# Fitting a nanobody to cobalamin adenosyltransferase

This site on a bacterial cobalamin adenosyltransferase mixes greasy leucines and isoleucines with tyrosines, charged side chains and exposed loop backbone. A binder has to cover the oily parts while compensating any polar group it cuts off from water. Our candidate is a 116-residue nanobody.

Target sequence: MIMLTNKIAKVAIEDAQKEAEGLGIKISIAVVDEHGIIVNLAKMDGAFVVSPEFAYQKAYTSATLGLPTADIAKYSIPGSPYYNIVNILPGKLTTIEGGLPVIIDGNVVGGVGVGGSSDVTQDTLCAKKAVEILKAHIK

Starting nanobody: QVQLQESGGGLVQPGGSLRLSCAASGDVRDIALMGWYRQSPGKQRELVATILRNGATYHVYSVKGRFTISRENAKNAWYLQMNSLKPEDTGVYYCHALLRSLRHSWGQGTQVTVSS

Structure prediction before any mutation:
């Protein structure tokens, strides 16, 4: 049974877009379920054309690995077991910061990805806002 | 902590099949990624196949079509079905887990020998 609905995802996306407006940036944001299936995705007017795809990849990665995308980057360095992890599912996995898992009681229920800013830490701030809203509504 | 225990290795003729098993115990919900690695004589350990939490799989080119990674969630078990085995598949096969704590867990390794 999936508690992460399109209606809840829409609320989370709207709050993340409000965060982006306060930061002076334009984003794309994706919310996926625990399997990496898109629940909702939105591109703010004027966000970079490629940003929806980046948002999707960040959401997919964080949901299916259960980790922030920034943390996964440690495995993309030479000498680590998965130094080329993005190559195992091209177009699905990324180590670029801005993806966060949604975890309820230790269970991954989905993922959020934000793309489109020149500063990926701002992408993460927007993603954190969405995760906060999702966790509040899924309970 | 996650502990991994492998089984199913052995001696097999070229063209034969083996099924490797990996049983996980401990904090299995901490597993972010599972994979099989192998170490051939004189070479470094290399990725063979991996499986994500959503069931998506990847197999390196040299084994694609011959090997299949899978899992059985009810048993916390992962498998590597190895068909059409070749002498170059000889080596020690390791089950590997990447944990959400960013730590690695490795099994003890199981020997696969394909005699020509």
């Amino acid at each position: 049974m999936i508690m992460l609905t399109n209606k809840i995802a829409k609320v989370a996306i709207e709050d993340a877009q409000k965060e982006a407006e306060g930061l002076g940036i334009k984003i794309s944001i994706a919310v996926v379920d625990e399997h990496g299936i898109i629940v909702n995705l939105a591109k703010m007017d004027g966000a970079f054309v490629v940003s929806p795809e980046f948002a999707y990849q960040k959401a997919y990665t964080s949901a299916t690995l259960g980790l922030p995308t920034a943390d996964i980057a440690k495995y993309s360095i030479p000498g680590s077991p998965y130094y080329n992890i993005v190559n195992i599912l091209p177009g699905k996995l990324t180590t670029i910061e801005g993806g966060l898992p949604v975890i309820i009681d230790g269970n991954v229920v989905g993922g959020v990805g934000v793309g489109g800013s020149s500063d990926v830490t701002q992408d993460t701030l927007c993603a954190k806002k969405a995760v906060e809203i999702l966790k509040a509504h899924i309970k | 902590q996650v502990q991994l225990q492998e089984s199913g290795g052995g001696l097999v003729q070229p063209g034969g099949s083996l099924r490797l098993s990996c049983a996980a115990s401990g904090d299995v919900r901490d597993i972010a990624l599972m994979g099989w690695y192998r170490q051939s004589p004189g070479k470094q350990r290399e990725l063979v196949a991996t499986i994500l939490r959503n069931g998506a799989t990847y197999h390196v080119y040299s084994v694609k079509g011959r090997f299949t990674i899978s899992r059985e969630n009810a048993k916390n078990a992962w498998y590597l079905q190895m068909n059409s085995l070749k002498p170059e598949d000889t080596g020690v096969y390791y089950c590997h887990a990447l944990l959400r704590s960013l730590r690695h867990s490795w099994g003890q390794g199981t020997q696969v020998t394909v005699s020509s």

All structures here, and all gains or losses in binding, are computed rather than measured. A script picks the substitutions, and each variant is built on the running best and compared with it. Numbering is sequential along each chain, not by an antibody scheme, and residues are the binder's unless assigned to the target.

## L52N

If L52N is made in CDR2, does binding suffer?

Result: Yes, predicted binding suffers badly. L52 rests against the target's L89 and L93, and with asparagine the nanobody can no longer be placed reliably. A polar amide is probably a poor partner for those leucines.

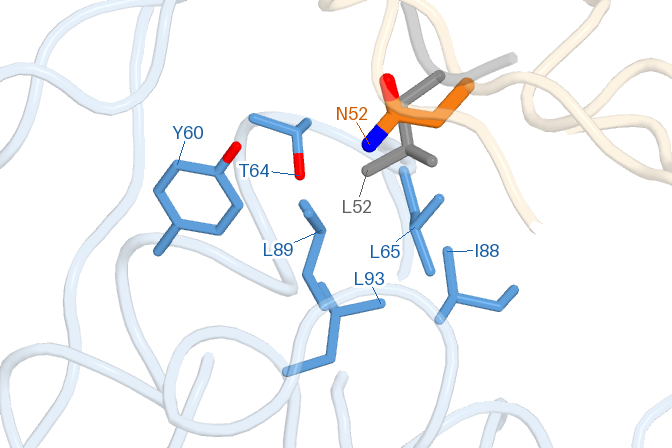
L52N near target L89 and L93, with the old side chain gray, the new one orange and target residues blue. Only one of the repeated predictions is pictured each time, with dashes for its possible hydrogen bonds; the description keeps to bonds found in a majority of the models.

## L102P

What should we expect from L102P in CDR3?

Result: Predicted binding is about unchanged, and the substitution is not kept. L102 touches target L67, D71 and Y75. Proline retains only Y75, including the hydrogen bond from the binder's backbone. Elsewhere, H96 gains contact with target P81, while R29 loses its hydrogen bond to the backbone of target D105. Leucine's full reach seems dispensable here.

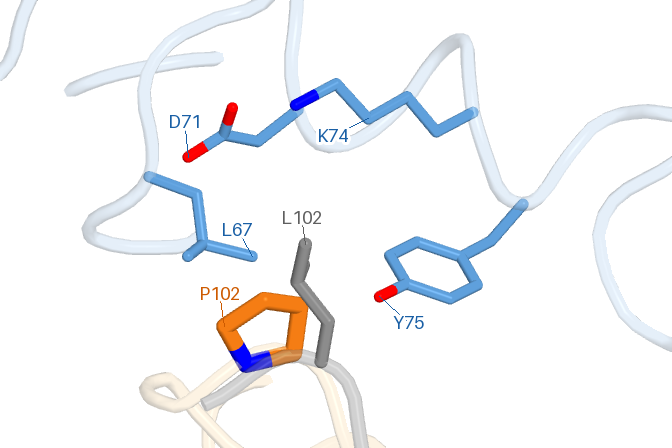
L102P beside target L67, D71 and Y75.

## L33Y

Could L33Y in CDR1 boost affinity?

Result: No, it is expected to reduce binding. L33 lies against target L65 and Y82, whereas the tyrosine variant has no dependable binding geometry. The larger, rigid ring may not fit that space.

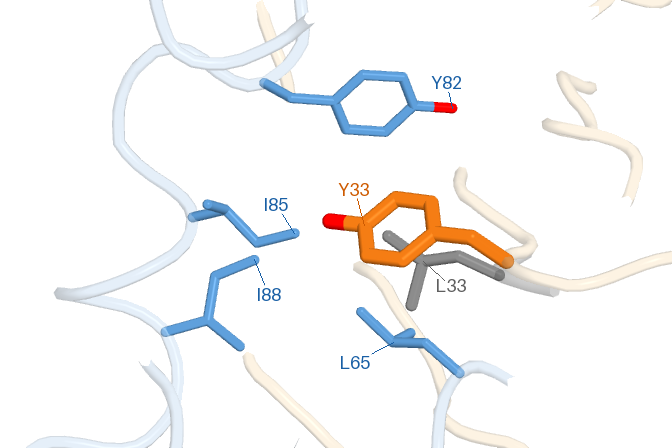
L33Y with target L65, Y82, I85 and I88.

## L98Q

Does L98Q in CDR3 improve or worsen binding?

Result: It worsens predicted binding greatly. L98 leans on target Y75, and with glutamine the complex becomes uncertain. A polar side chain plausibly gains too little beside that ring to pay for shedding its water.

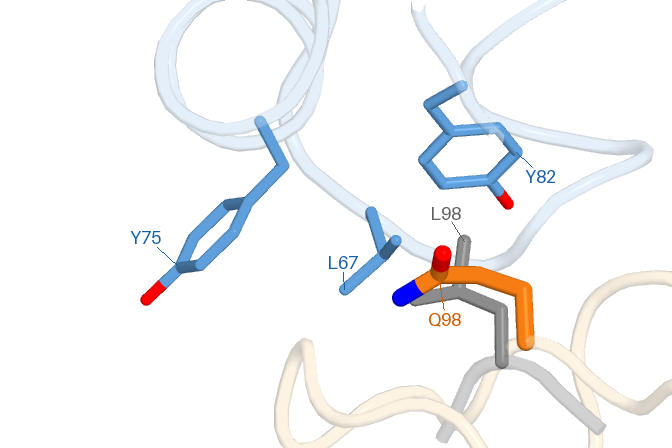
L98Q among target L67, Y75 and Y82.

## Y58G

Does Y58G in CDR2 leave binding better or worse than in the running best?

Result: Far better, by prediction, and this variant becomes the running best. Y58 contacts target I88, while glycine only grazes target I88 and L89. However, framework L47 now meets target I88, and L52 extends to target Y60 and T64. In exchange, A32 leaves target L65 and R29 loses its bond to target D105. Removing the ring may let the surrounding surface settle more snugly.

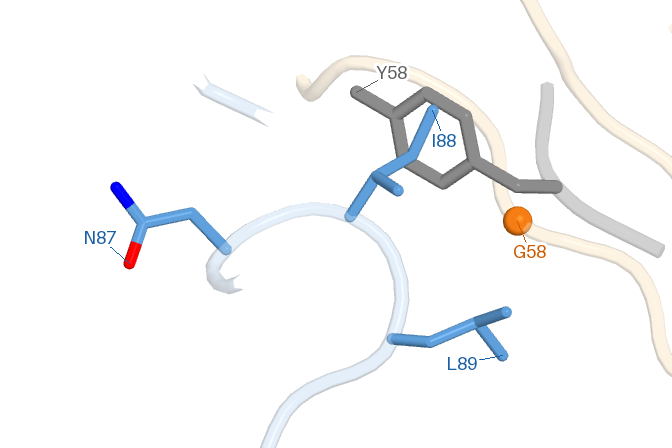
Y58G next to target N87, I88 and L89.

## R53T, N54D and L98G

If R53T, N54D and L98G are made together, does binding suffer?

Result: Yes, computed binding falls sharply. In CDR2, R53 contacts target T64 and L65, and N54 hydrogen-bonds to target Y60 and the backbone of target H35. L98 sits against target Y82 in the running best. The variant has no trustworthy placement. Lost packing or a poorly accommodated negative charge could be responsible, but the effects cannot be separated.

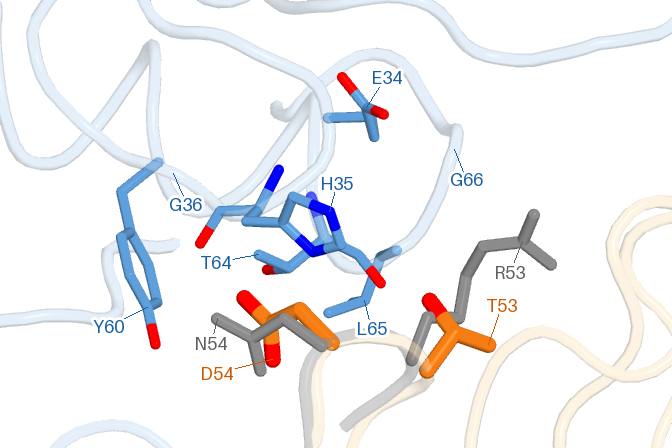
N54D and R53T laid onto the earlier design's pose, near target H35, Y60, T64 and L65.

## R53F, G58L and L98I

Could R53F, G58L and L98I strengthen binding?

Result: No, binding is predicted to be much weaker. The substitutions alter positions facing target T64 and L65, I88 and L89, and Y82, respectively, and no convincing complex emerges. Leucine may restore unwelcome bulk at position 58, though either companion could also be at fault.

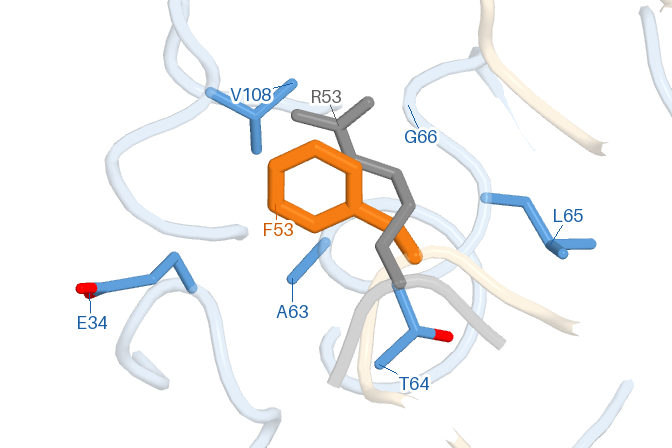
R53F near target T64, L65 and V108.

## L52V

What is the expected outcome of L52V?

Result: Predicted binding diminishes. L52 reaches target Y60, T64, L89 and L93. Valine keeps only the last of these and picks up target L65. Alongside L52N, this suggests that the position needs leucine's length as well as its oiliness.

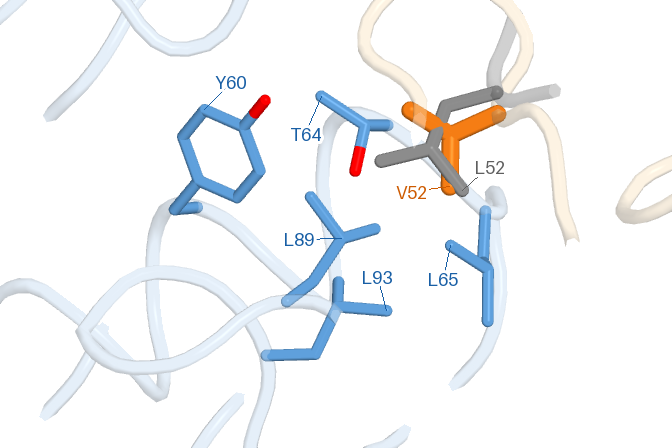
L52V among target Y60, T64, L65, L89 and L93.

## R103E

Does R103E in CDR3 improve or worsen binding?

Result: Neither; it looks neutral in the prediction, so the running best stays. Neither arginine nor glutamate makes lasting contact with the target, which probably explains why reversing the charge matters so little. Framework W106 gains contact with target P81, without evident benefit.

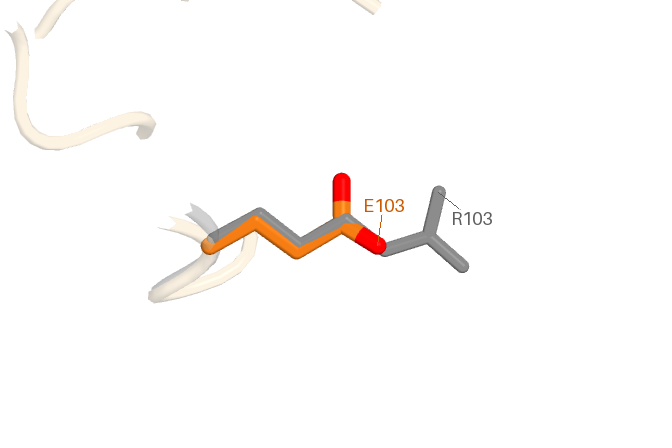
R103E, with no target residue close enough to draw.

## R53M and N54F

Do R53M and N54F leave binding better or worse than in the running best?

Result: Far worse, as modelled. The pair replaces the arginine beside target T64 and L65 and the asparagine that bonds to target H35 and Y60, leaving the nanobody's placement unresolved. Phenylalanine's ring cannot replace an amide's hydrogen bonds and may crowd the loop, but methionine could contribute too.

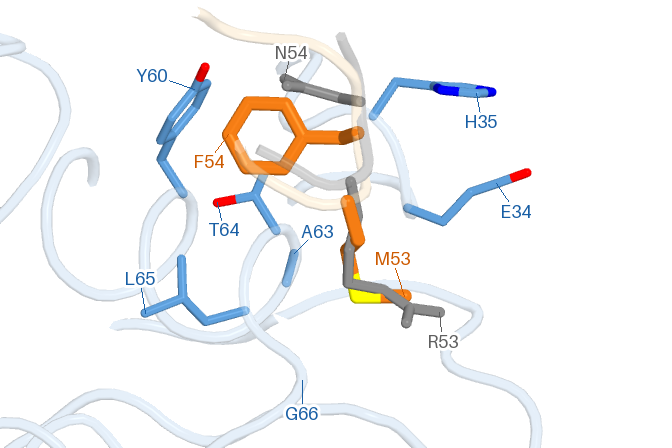
N54F and R53M laid onto the earlier design's pose, near target H35, Y60, T64 and L65.

## M34I, A97I and R103E

If M34I in CDR1 joins A97I and R103E in CDR3, does binding suffer?

Result: No, predicted binding improves, and all three enter the running best. None of these positions steadily touches the target before or after. R100, though, shifts its hydrogen bond from the backbone of target G106 to that of target G66 and meets target V108. W106 gains target P81, while H104 loses target Y75.

Since R103E alone is neutral, one or both isoleucines may help by adjusting the loops. The contacts do not establish how.

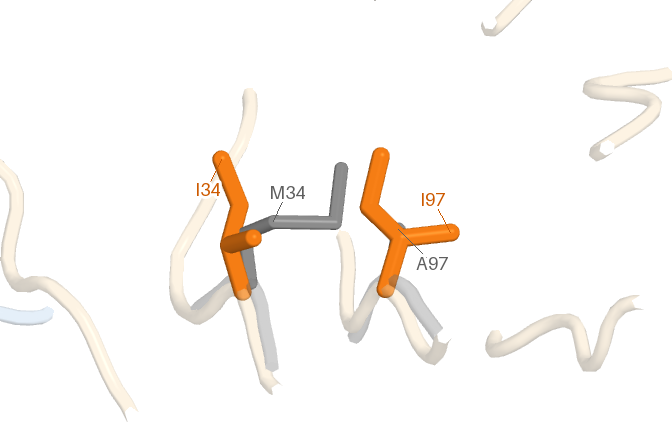
M34I and A97I, with no target residue close enough to draw.

## L52Y, R53T and R100I

What should we expect from L52Y, R53T and R100I?

Result: A steep drop in predicted binding. L52 fits among target Y60, T64, L89 and L93, R53 adjoins target T64 and L65, and R100 bonds to target G66. No reliable arrangement replaces these contacts. Tyrosine may be too bulky, and isoleucine's side chain cannot hydrogen-bond, but no single cause is isolated.

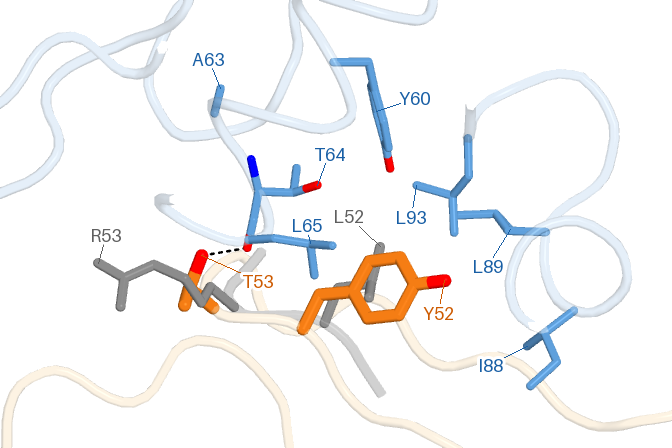
L52Y and R53T near target Y60, T64, L65, L89 and L93.

## N54S and L102V

Could N54S and L102V boost affinity?

Result: Yes, binding is expected to improve, and both join the running best. S54 gives up asparagine's bonds to target H35 and Y60 and forms a backbone-to-backbone hydrogen bond with target T64. V102 keeps target D71 and trades target L67 for Y75.

Their neighbours shift too. L52 exchanges target Y60 for L65, R53 leaves target T64 and takes over target V108 from R100, and H104 regains target Y75. Smaller side chains may allow a closer fit, though neither substitution earns the credit alone.

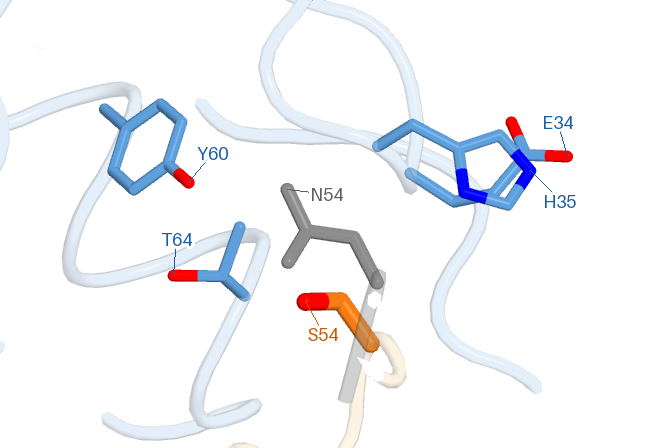
N54S beside target E34, H35, Y60 and T64.

## G58D, L98I and L99H

Do G58D, L98I and L99H improve or worsen binding?

Result: They worsen computed binding severely. In the running best, G58 skims target I88 and L89, L98 nestles against target L67 and Y82, and L99 brushes target L67. The variant's binding mode is unclear. A charge beside greasy residues could be costly, as could isoleucine's branching near the backbone, but the blame cannot be divided.

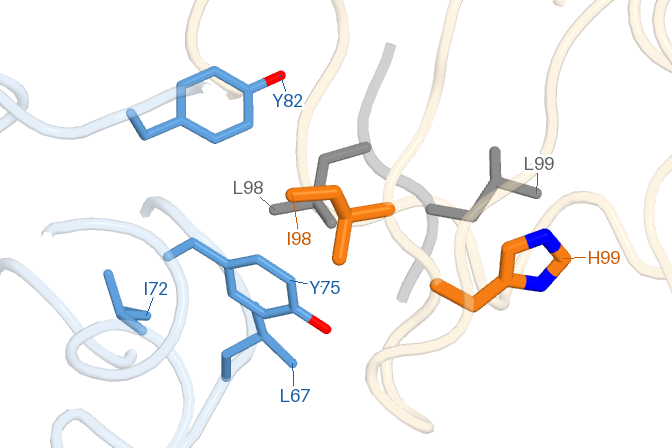
L98I and L99H with target L67, I72, Y75 and Y82.

## L98Y

Does L98Y leave binding better or worse than in the running best?

Result: Much worse, according to the prediction. Tyrosine keeps leucine's contacts with target L67 and Y82 and adds target I72 and Y75, so the contacts alone do not explain the loss. Crowding or a buried hydroxyl might outweigh the extra coverage.

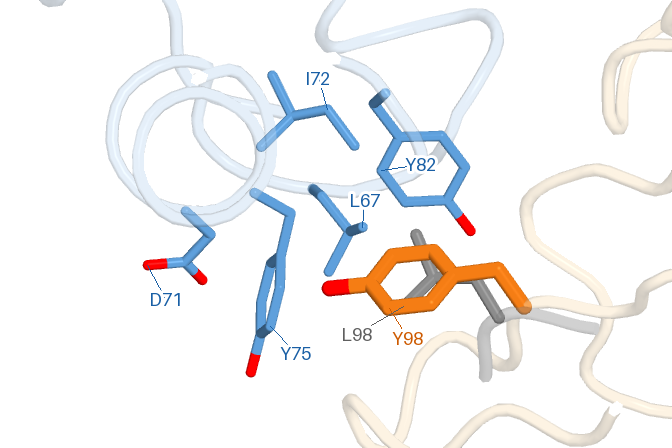
L98Y among target L67, I72, Y75 and Y82.

## The resulting design

The best design overall carries M34I, N54S, Y58G, A97I, L102V and R103E. It is predicted to bind far better than the starting nanobody, with a confidently modelled interface.

Final sequence: QVQLQESGGGLVQPGGSLRLSCAASGDVRDIALIGWYRQSPGKQRELVATILRSGATGHVYSVKGRFTISRENAKNAWYLQMNSLKPEDTGVYYCHILLRSVEHSWGQGTQVTVSS

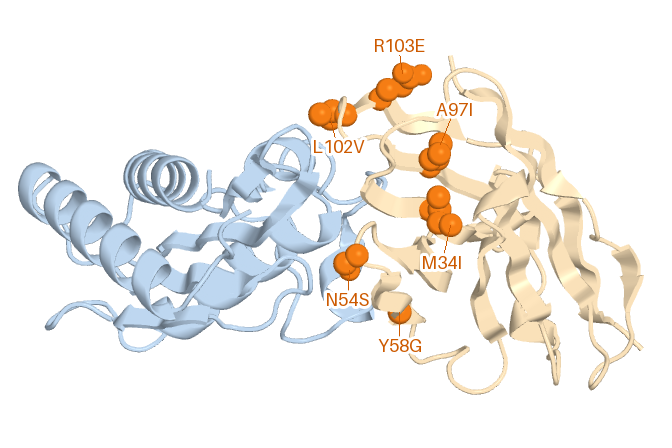
The whole final complex, with the target pale blue, the binder pale orange and side chains that differ from the start as orange spheres.

## What this target wants

The predictions favor a hydrophobic core of moderately sized side chains. L33 and L98 meet target Y82, L52 covers target L65, L89 and L93, and L47 and T50 meet target I88. Hydrogen bonds complete the interface: Y37 to the backbone of target P81, H96 to target Y82, R100 to the backbone of target G66, and the backbones of R53 and S54 to target T64.

They also favor glycine at 58 and, as a pair, serine at 54 with valine at 102. Isoleucines at 34 and 97 may help indirectly, and position 103 tolerates either charge. They disfavor polar replacements at 52 and 98, shortening at 52, and tyrosine at 33 or 98. Replacing R53 or refilling position 58 also looks risky, although that evidence comes only from combined substitutions.